Scientist: The target is the TetR-family transcriptional regulator of the CmeABC multidrug efflux system from Campylobacter avium.

Target sequence: MEKLSEKTLQRQAKIKQVALNMFLEKGYEATNLKDIVKLSGGSLSSIYAAYQSKENLFMELVKDRIEKDMQNIKKIANQKYDNVYDFLLNIATYMIKTLNDKESIGLIKIVHSRIYSPNSNILKMLKEFENDYTIELIQEAFKRFDADFAVKNANLLAHMFLDTIRIQCLYRITLREERIMSKEEQDNLARFIVDFFTKTRY

Starting antibody Fv, numbered sequentially along each chain: VH: QVQLQQSGPGLVKPSQTLSLTCTVAGGSISSGKYYWSWIRQPAGKGLEWIGRILSRGSTDYNPSLKSRVTISVDTSKNQFSLRLSSVTAEDTAVYYCARIWGGNKYINFGMGVWGKGTTVTVSS VL: AIRMTQSPSSLSASVGDRVTITCQASQDVEASVNWYQQKPGKAPKLLIYVAEILFTGVPSRFSGSGFGTDFTFTISSLQPEDIATYYCQQSLNLPWTFGQGTKLEIK

Predicted complex (target, then binder):
């Protein structure tokens, strides 16, 4: 029964934007839906009827970000490339950029702080967003190598490629609390990783 | 209007398995839209939530009963069921089935439709 | 598990009185508190969800309020048919838990 009016959609977008700003500025624990409504407008009853909980509202923000990133990966994958190197470089460059984005880092830190809380649904919700699109995309790239080892091990190499990008970006920021990489540092990392995987056995 | 019709034996011997069934009338359990729940109330005591099931098999159980409880769905009969193993006198209660009202599996506002209850006595 | 503690355990009031029942959660449950009415020999009925929203068909003399850990249920003008036991219940965290109940009688 849920035709959302244009006015309702605009209010939900405002609620989400205010929520995102508060989560990033105050952290998860200090943010509550009552304060969000104070800035976004609307009634406390309506926001709780829409989301029920702070965690659900937070996970909508995470979901929106994951969907945006997947749309961009699809866009990159649909471009034309002269070789596998340029394809992998564009994927790596985009992924490293998103993992050094202030908004993404803030959301990821909150997810990590909450993911194993005994009453949290975050891990379950993240598993529902999981898809094989990106891994299959990279796996098909490795299958196009002129090397039996790469073709035979394409799935493992695809996982290692993605995990290397993830670990190099996230470990720095979350566990070692290092600064966000500059654009040049990001580009250097992308080239290093893609060189490593495309120049296998060198 | 959705109604919940309960069935099952009212007397169970200690150490046996309690088995109750709830039939959904005027609606469909197979839609995957709702959680379906069991609640019990010992005589003179309050309400205790037992667990819930989504029509595609996802369950959550009260940890106090988790080792002994199974909730299942039979979509062809439009039914969901409770099995509680190794019963004792402490399991004597009125057992209710209910539909959880909410928008999805993460938005649960409470139990809006209840069965009439089944009095179960555990006695040797 | 989140404990829900109701006060009072029982009360007597006259028709037309304003009746107030409170419920305290052992930890922050935001607005995720429901209120049920159970008449003798009957199944509970949902009256209020999300602390303050009336369920479909519930008379307007019933109301609720609260946020966090402290919640209030009110009958603005008690009617004879309101004889029942009332339960609060939190629905934020599994397992869902109920208050011990408040038995309401008419003088």
């Amino acid at each position: 029964m849920e035709k959302l009016s244009e006015k309702t959609l605009q209010r939900q977008a405002k609620i989400k934007q205010v929520a995102l700003n508060m989560f990033l500025e105050k952290g998860y624990e200090a943010t509550n839906l009552k304060d969000i409504v104070k800035l976004s407008g609307g009634s406390l009853s309506s926001i709780y009827a829409a989301y029920q909980s702070k965690e659900n509202l937070f996970m909508e923000l995470v979901k929106d970000r994951i969907e945006k990133d997947m749309q961009n990966i699809k866009k990159i994958a649909n471009q034309k490339y002269d070789n596998v190197y340029d394809f992998l470089l564009n994927i790596a460059t985009y992924m490293i950029k998103t993992l050094n984005d202030k908004e993404s880092i803030g959301l990821i830190k909150i997810v990590h702080s909450r993911i194993y809380s005994p009453n949290s649904n975050i891990l379950k919700m993240l598993k529902e967003f999981e898809n094989d699109y990106t891994i299959e995309l990279i796996q098909e790239a490795f299958k196009r190598f002129d090397a039996d080892f790469a073709v035979k091990n394409a799935n493992l190499l695809a996982h290692m490629f993605l995990d290397t990008i993830r670990i190099q970006c996230l470990y720095r920021i979350t566990l070692r609390e290092e600064r966000i990489m500059s654009k040049e540092e990001q580009d250097n990392l992308a080239r290093f990783i893609v060189d490593f995987f495309t120049k296998t056995r060198y | 209007q959705v109604q919940l019709q309960q069935s099952g034996p009212g007397l169970v011997k200690p150490s046996q398995t309690l088995s109750l069934t709830c039939t959904v009338a005027g609606g469909s359990i197979s839609s995957g839209k709702y959680y379906w729940s069991w609640i019990r109330q010992p005589a003179g005591k309050g309400l205790e939530w037992i667990g819930r099931i989504l029509s595609r098999g996802s369950t959550d159980y009260n940890p106090s009963l988790k080792s002994r409880v199974t909730i299942s769905v039979d979509t062809s009969k439009n039914q969901f069921s409770l099995r509680l193993s190794s019963v004792t006198a402490e399991d004597t209660a009125v057992y209710y089935c209910a539909r959880i009202w909410g928008g999805n599996k993460y938005i649960n506002f409470g139990m809006g439709v209840w069965g009439k209850g089944t009095t179960v006595t555990v006695s040797s | 598990a989140i404990r829900m503690t109701q006060s009072p355990s029982s009360l007597s009031a006259s028709v037309g009185d304003r009746v107030t029942i409170t419920c305290q959660a052992s930890q922050d449950v935001e607005a995720s508190v429901n209120w049920y009415q159970q008449k003798p020999g009957k199944a509970p009925k949902l009256l209020i969800y999300v602390a303050e929203i009336l369920f479909t068909g519930v008379p307007s003399r019933f109301s609720g309020s609260g946020f966090g850990t402290d919640f209030t249920f009110t009958i603005s003008s008690l009617q004879p048919e309101d004889i029942a036991t009332y339960y609060c219940q939190q629905s934020l965290n599994l397992p869902w838990t109920f208050g011990q109940g408040t038995k309401l009688e008419i003088k």

Colleague: Every structure and binding outcome here is computed, not measured.

Scientist: Which direction does binding move with heavy p.Tyr106Arg + p.Ile107Phe?

Colleague: Sharply downward, in the prediction. In CDR-H3, Tyr106 lies against target Asn121, Met125 and Glu128 and hydrogen-bonds to Glu128 and Asn56, while Ile107 meets target Tyr51. The variant has no reliable pose. The added charge or the bulkier ring could be responsible.

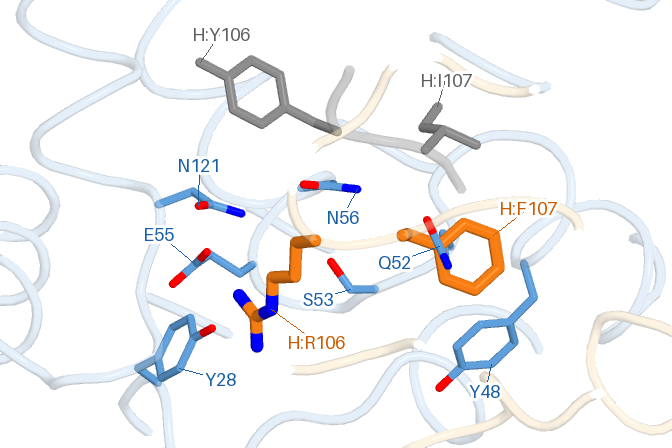
Heavy p.Tyr106Arg + p.Ile107Phe laid onto the earlier pose, with old side chains gray, new ones orange and target residues, including Gln52, Asn56 and Asn121, blue. These views use one predicted model apiece and draw its polar contacts as dashes; some don't hold up in repeat predictions, and the text doesn't count them.

Scientist: Would light p.Glu52Lys disrupt binding?

Colleague: Yes, predicted binding weakens. Glu52 in CDR-L2 hydrogen-bonds to target Ser45. Lysine reverses the charge and cannot accept that bond, which may be why no convincing pose emerges.

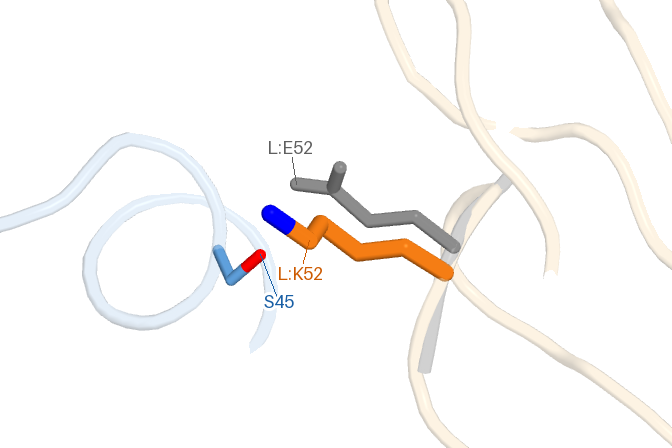
Light p.Glu52Lys beside target Ser45.

Scientist: Is light p.Ser32Val + p.Leu94Ile something I'd regret ordering?

Colleague: No, predicted binding improves, and this becomes the incumbent. In CDR-L1, Ser32 hydrogen-bonds to the backbone of target Gln52, whereas valine rests against target Tyr48. Position 94 in CDR-L3 only grazes target Asn119 either way.

Elsewhere, light Ala31 gains a backbone hydrogen bond to Tyr48, heavy Asn104 replaces heavy Asn108 in bonding to Gln52, and heavy Ile107 reaches target Ser53. Heavy Tyr106 loses its Asn56 bond and its packing against Glu128. Nonpolar cover for the Tyr48 ring plausibly helps, though neither mutation is tested alone.

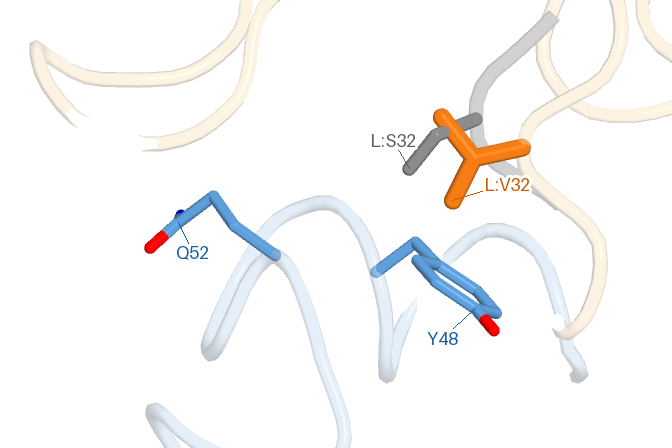
Light p.Ser32Val with target Tyr48 and Gln52.

Scientist: Does heavy p.Tyr106Gly + light p.Ile94Leu help or hurt?

Colleague: Neither, by prediction, so the incumbent stays. Glycine gives up tyrosine's contacts with target Asn121, Lys124, Met125 and Glu128, and Leu94 makes no lasting contact. The binder repositions, losing links that include heavy Lys105's salt bridge to Glu128. New ones may compensate: light Glu52 pairs with target Lys34, light Val50 meets target Leu44, and heavy Asn108 bonds to Gln52's backbone.

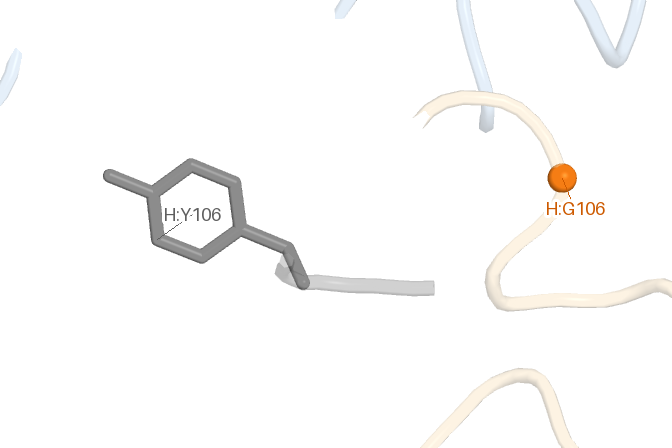
Heavy p.Tyr106Gly, with the old binder laid onto the new pose and no target residue near enough to draw.

Scientist: Hypothetically, would light p.Glu30Tyr + p.Ala31Leu make binding worse or better?

Colleague: Much worse, as modelled. Glu30 hydrogen-bonds to target Tyr48 and the backbone of target Lys54, while Ala31 sits against Tyr48. The variant finds no dependable pose. I suspect lost carboxylate bonds, crowding around Tyr48, or both.

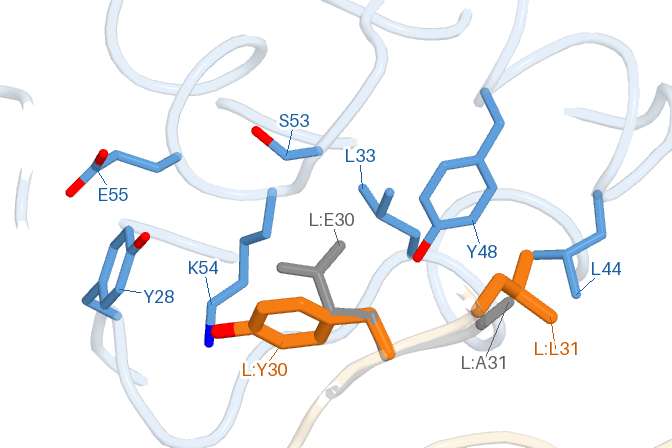
Light p.Glu30Tyr + p.Ala31Leu laid onto the earlier pose, near target Leu44, Tyr48 and Lys54.

Scientist: Is it true that heavy p.Ile107Val binds more poorly than the incumbent?

Colleague: No, it is predicted to bind more strongly, and it becomes the incumbent. Isoleucine touches target Gln52 and Ser53; valine, one carbon smaller, keeps only Gln52. The smaller branched group may fit this polar loop more comfortably, but the contacts alone don't explain the gain.

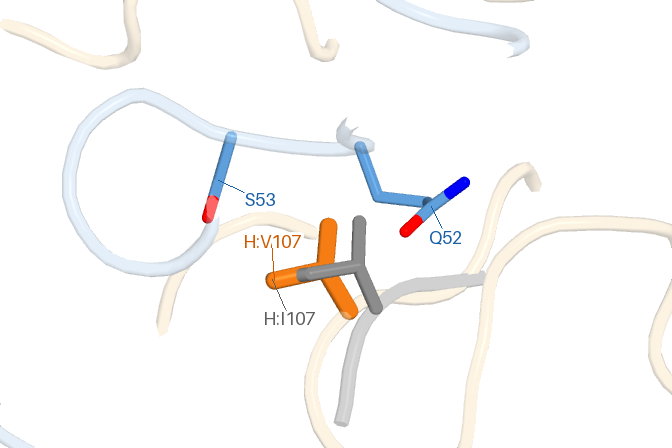
Heavy p.Ile107Val with target Gln52 and Ser53.

Scientist: Which way does binding go with light p.Glu30Tyr + p.Val50Phe?

Colleague: Steeply down, the prediction says, with no credible pose. Glu30's hydrogen bonds are again at stake, and Val50 in CDR-L2, which leans against target Tyr48, becomes a large ring. Both variants containing Tyr30 fare badly, but each carries another enlargement, so the blame stays uncertain.

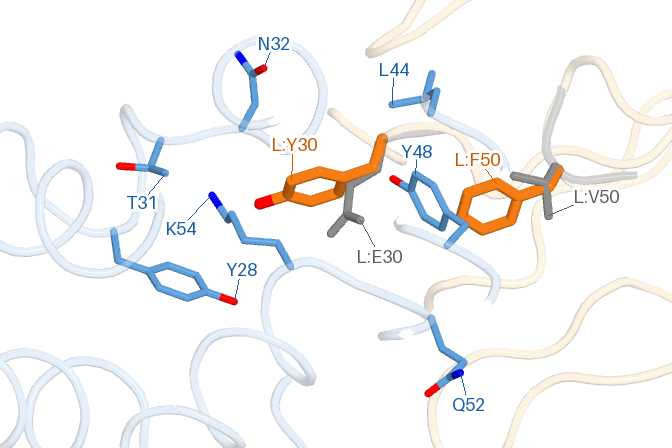
Light p.Glu30Tyr + p.Val50Phe laid onto the earlier pose, near target Tyr48, Gln52 and Lys54.

Scientist: Would heavy p.Tyr106His disrupt binding?

Colleague: Yes, severely in the model, which gives no trustworthy pose. Histidine is shorter and more polar, so it may fail to both cover target Met125 and reach Glu128 as tyrosine does. Lost contacts can't be the whole explanation, since the Gly106 variant holds level in a different pose.

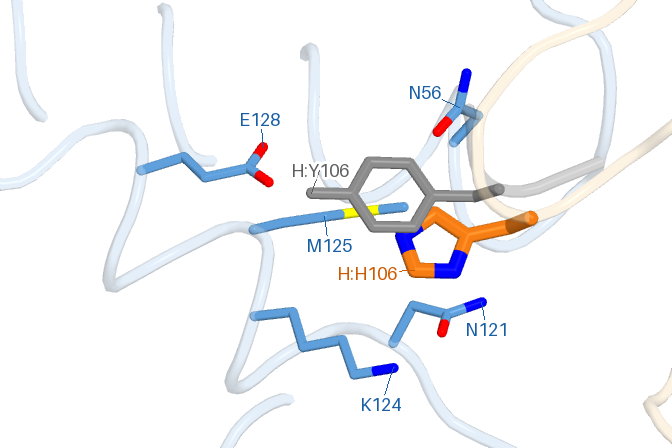
Heavy p.Tyr106His laid onto the earlier pose, near target Asn121, Lys124, Met125 and Glu128.

Scientist: Would I regret ordering heavy p.Asn104Gln?

Colleague: Probably; predicted binding gets worse. Asn104 in CDR-H3 nestles against target Gln52 and hydrogen-bonds to it, but glutamine makes no persistent contact. The binder moves, heavy Lys105 loses its salt bridge, and heavy Tyr106 leaves target Asn121 and Met125 for Ala49, although heavy Asn108 picks up Gln52's backbone. The amide is the same, so its reach seems to matter.

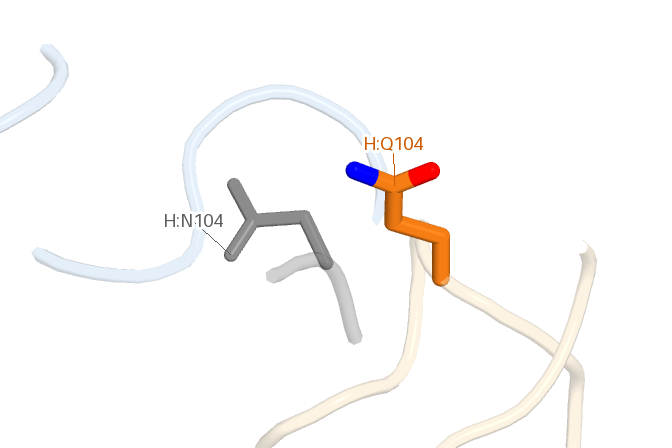
Heavy p.Asn104Gln, with the old binder laid onto the new pose and no target residue in range.

Scientist: Does heavy p.Tyr34Val + p.Val107Ile help or hurt?

Colleague: It hurts predicted binding. Position 34 in CDR-H1 has no stable hold on the target with either residue. Ile107 regains target Ser53 alongside Gln52, yet undoes the earlier favorable mutation. That reversal may account for the drop, though an indirect effect of losing Tyr34 remains possible.

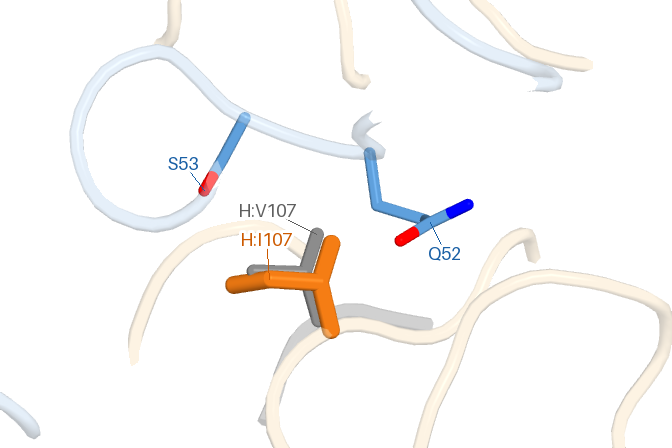
Heavy p.Val107Ile with target Gln52 and Ser53.

Scientist: Suppose I make heavy p.Lys105Gly + light p.Ile94Ser. Better or worse?

Colleague: Far worse, by prediction. Glycine removes Lys105's salt bridge to target Glu128 and may loosen CDR-H3, while Ser94 loses the faint touch on target Asn119. The binder settles differently, with heavy Asn104 leaving Gln52 and heavy Tyr106 leaving Asn121. New contacts from heavy Val107 to target Ala49 and light Gln27 to Asn119 apparently don't compensate.

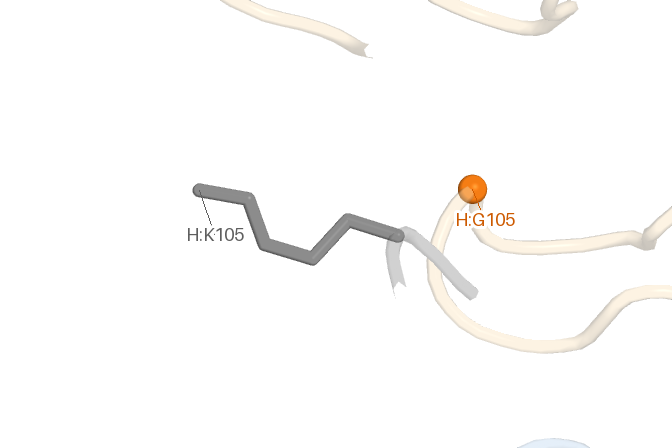
Heavy p.Lys105Gly, with the old binder laid onto the new pose and no target residue close enough to show.

Scientist: Does light p.Ile94Ser alone bind more poorly than the incumbent?

Colleague: No, predicted binding is comparable, and the incumbent stays. Isoleucine only brushes target Asn119, so serine has little to lose. That points to heavy p.Lys105Gly as the main cause of the previous drop.

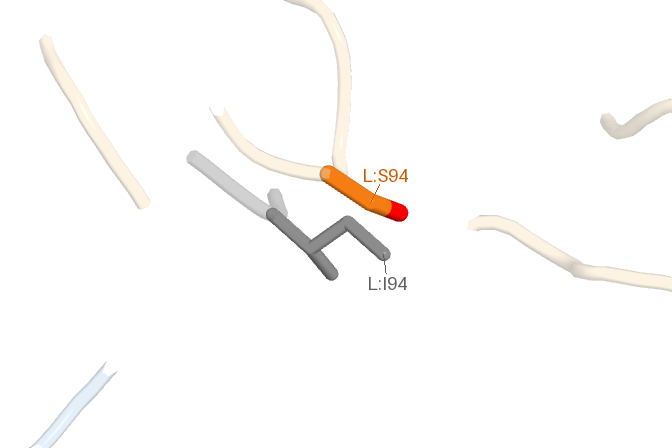
Light p.Ile94Ser, with no target residue near enough to draw.

Scientist: Where does binding move with light p.Ala31Gly + p.Asn93Gly?

Colleague: A long way down, as computed. Gly31 keeps the backbone hydrogen bond to target Tyr48 but loses alanine's packing there. In CDR-L3, Gly93 gives up contact with target Asn119, and the binder's placement changes. Lost packing or more flexible loops could explain it; neither mutation is isolated.

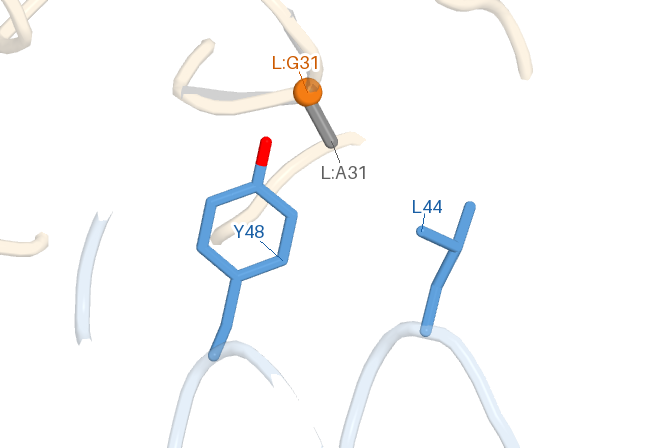
Light p.Ala31Gly with target Leu44 and Tyr48.

Scientist: Would light p.Ala31Leu + p.Asn93Phe disrupt binding?

Colleague: Yes, predicted binding falls heavily, and no reliable pose remains. Larger hydrophobic groups replace the methyl against target Tyr48 and the amide against target Asn119. Variants that shrink or enlarge position 31 all fare badly, suggesting alanine fits closely, though another mutation always accompanies the change.

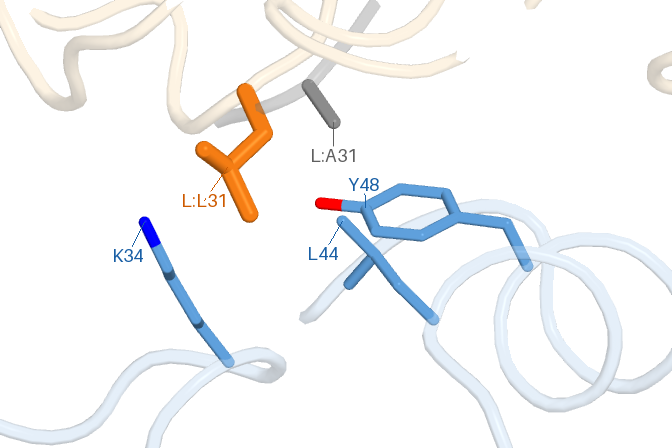
Light p.Ala31Leu with target Lys34, Leu44 and Tyr48.

Scientist: Is heavy p.Gly103Glu + p.Phe109Tyr an order I'd regret?

Colleague: Probably; modelled binding is much worse. Gly103 skims target Gln52, whereas glutamate finds no lasting partner. Phe109 lies against target Tyr48 and Gln52, but tyrosine meets Ala49 instead. In the altered pose, heavy Asn104 loses Gln52, and heavy Lys105 trades its Glu128 salt bridge for Gln52 contacts. Either losing glycine's flexibility or adding a hydroxyl might unsettle CDR-H3.

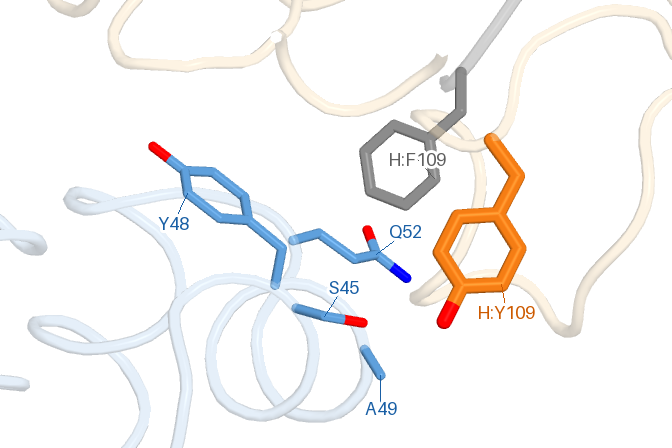
Heavy p.Phe109Tyr with target Tyr48, Ala49 and Gln52.

Scientist: Does light p.Val50Ala help or hurt?

Colleague: It hurts greatly in the prediction, leaving no convincing pose. Alanine lacks the two methyl groups valine can offer target Tyr48, so it probably leaves a gap. With the Phe50 variant also faring badly, a medium-sized side chain seems best suited.

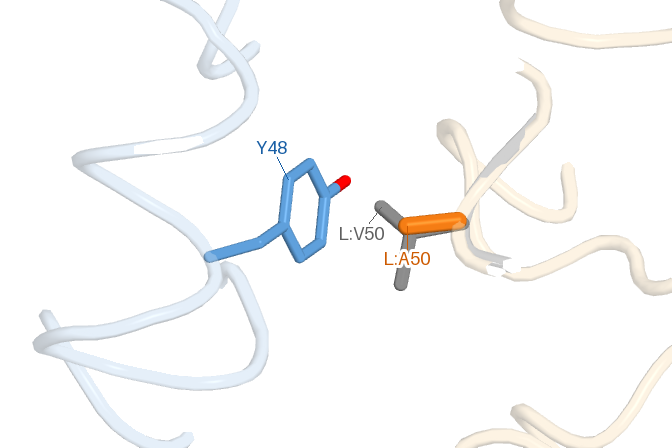
Light p.Val50Ala beside target Tyr48.

Scientist: Which design is best overall?

Colleague: The one carrying light p.Ser32Val + p.Leu94Ile and heavy p.Ile107Val. It is predicted to bind far better than the start, with moderate confidence in the interface.

Final sequence: VH: QVQLQQSGPGLVKPSQTLSLTCTVAGGSISSGKYYWSWIRQPAGKGLEWIGRILSRGSTDYNPSLKSRVTISVDTSKNQFSLRLSSVTAEDTAVYYCARIWGGNKYVNFGMGVWGKGTTVTVSS VL: AIRMTQSPSSLSASVGDRVTITCQASQDVEAVVNWYQQKPGKAPKLLIYVAEILFTGVPSRFSGSGFGTDFTFTISSLQPEDIATYYCQQSLNIPWTFGQGTKLEIK

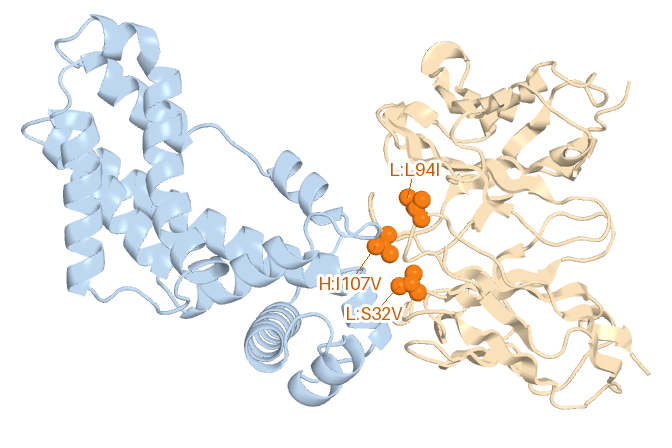
The final complex, with the target pale blue, the binder pale orange and side chains that differ from the start as orange spheres.

Scientist: What does this target want from a binder?

Colleague: The predictions favor a close nonpolar fit around target Tyr48, from light Ala31, Val32 and Val50 and heavy Phe109. Light Glu30 adds hydrogen bonds to Tyr48 and the Lys54 backbone. At target Gln52, they favor a short amide at heavy 104 and a compact valine at heavy 107.

On the helix bearing target Glu128, they favor a positive charge at heavy 105, with heavy Tyr106 covering Met125 and bonding to Glu128. Heavy Asp60 also pairs with target Lys124, though that position is untested. Light 94 looks tolerant.

They argue against shrinking light Val50, lengthening heavy Asn104, removing heavy Lys105, or placing histidine at heavy 106 or lysine at light 52. Extra bulk around Tyr48 also looks unfavorable, though that evidence comes only from paired mutations.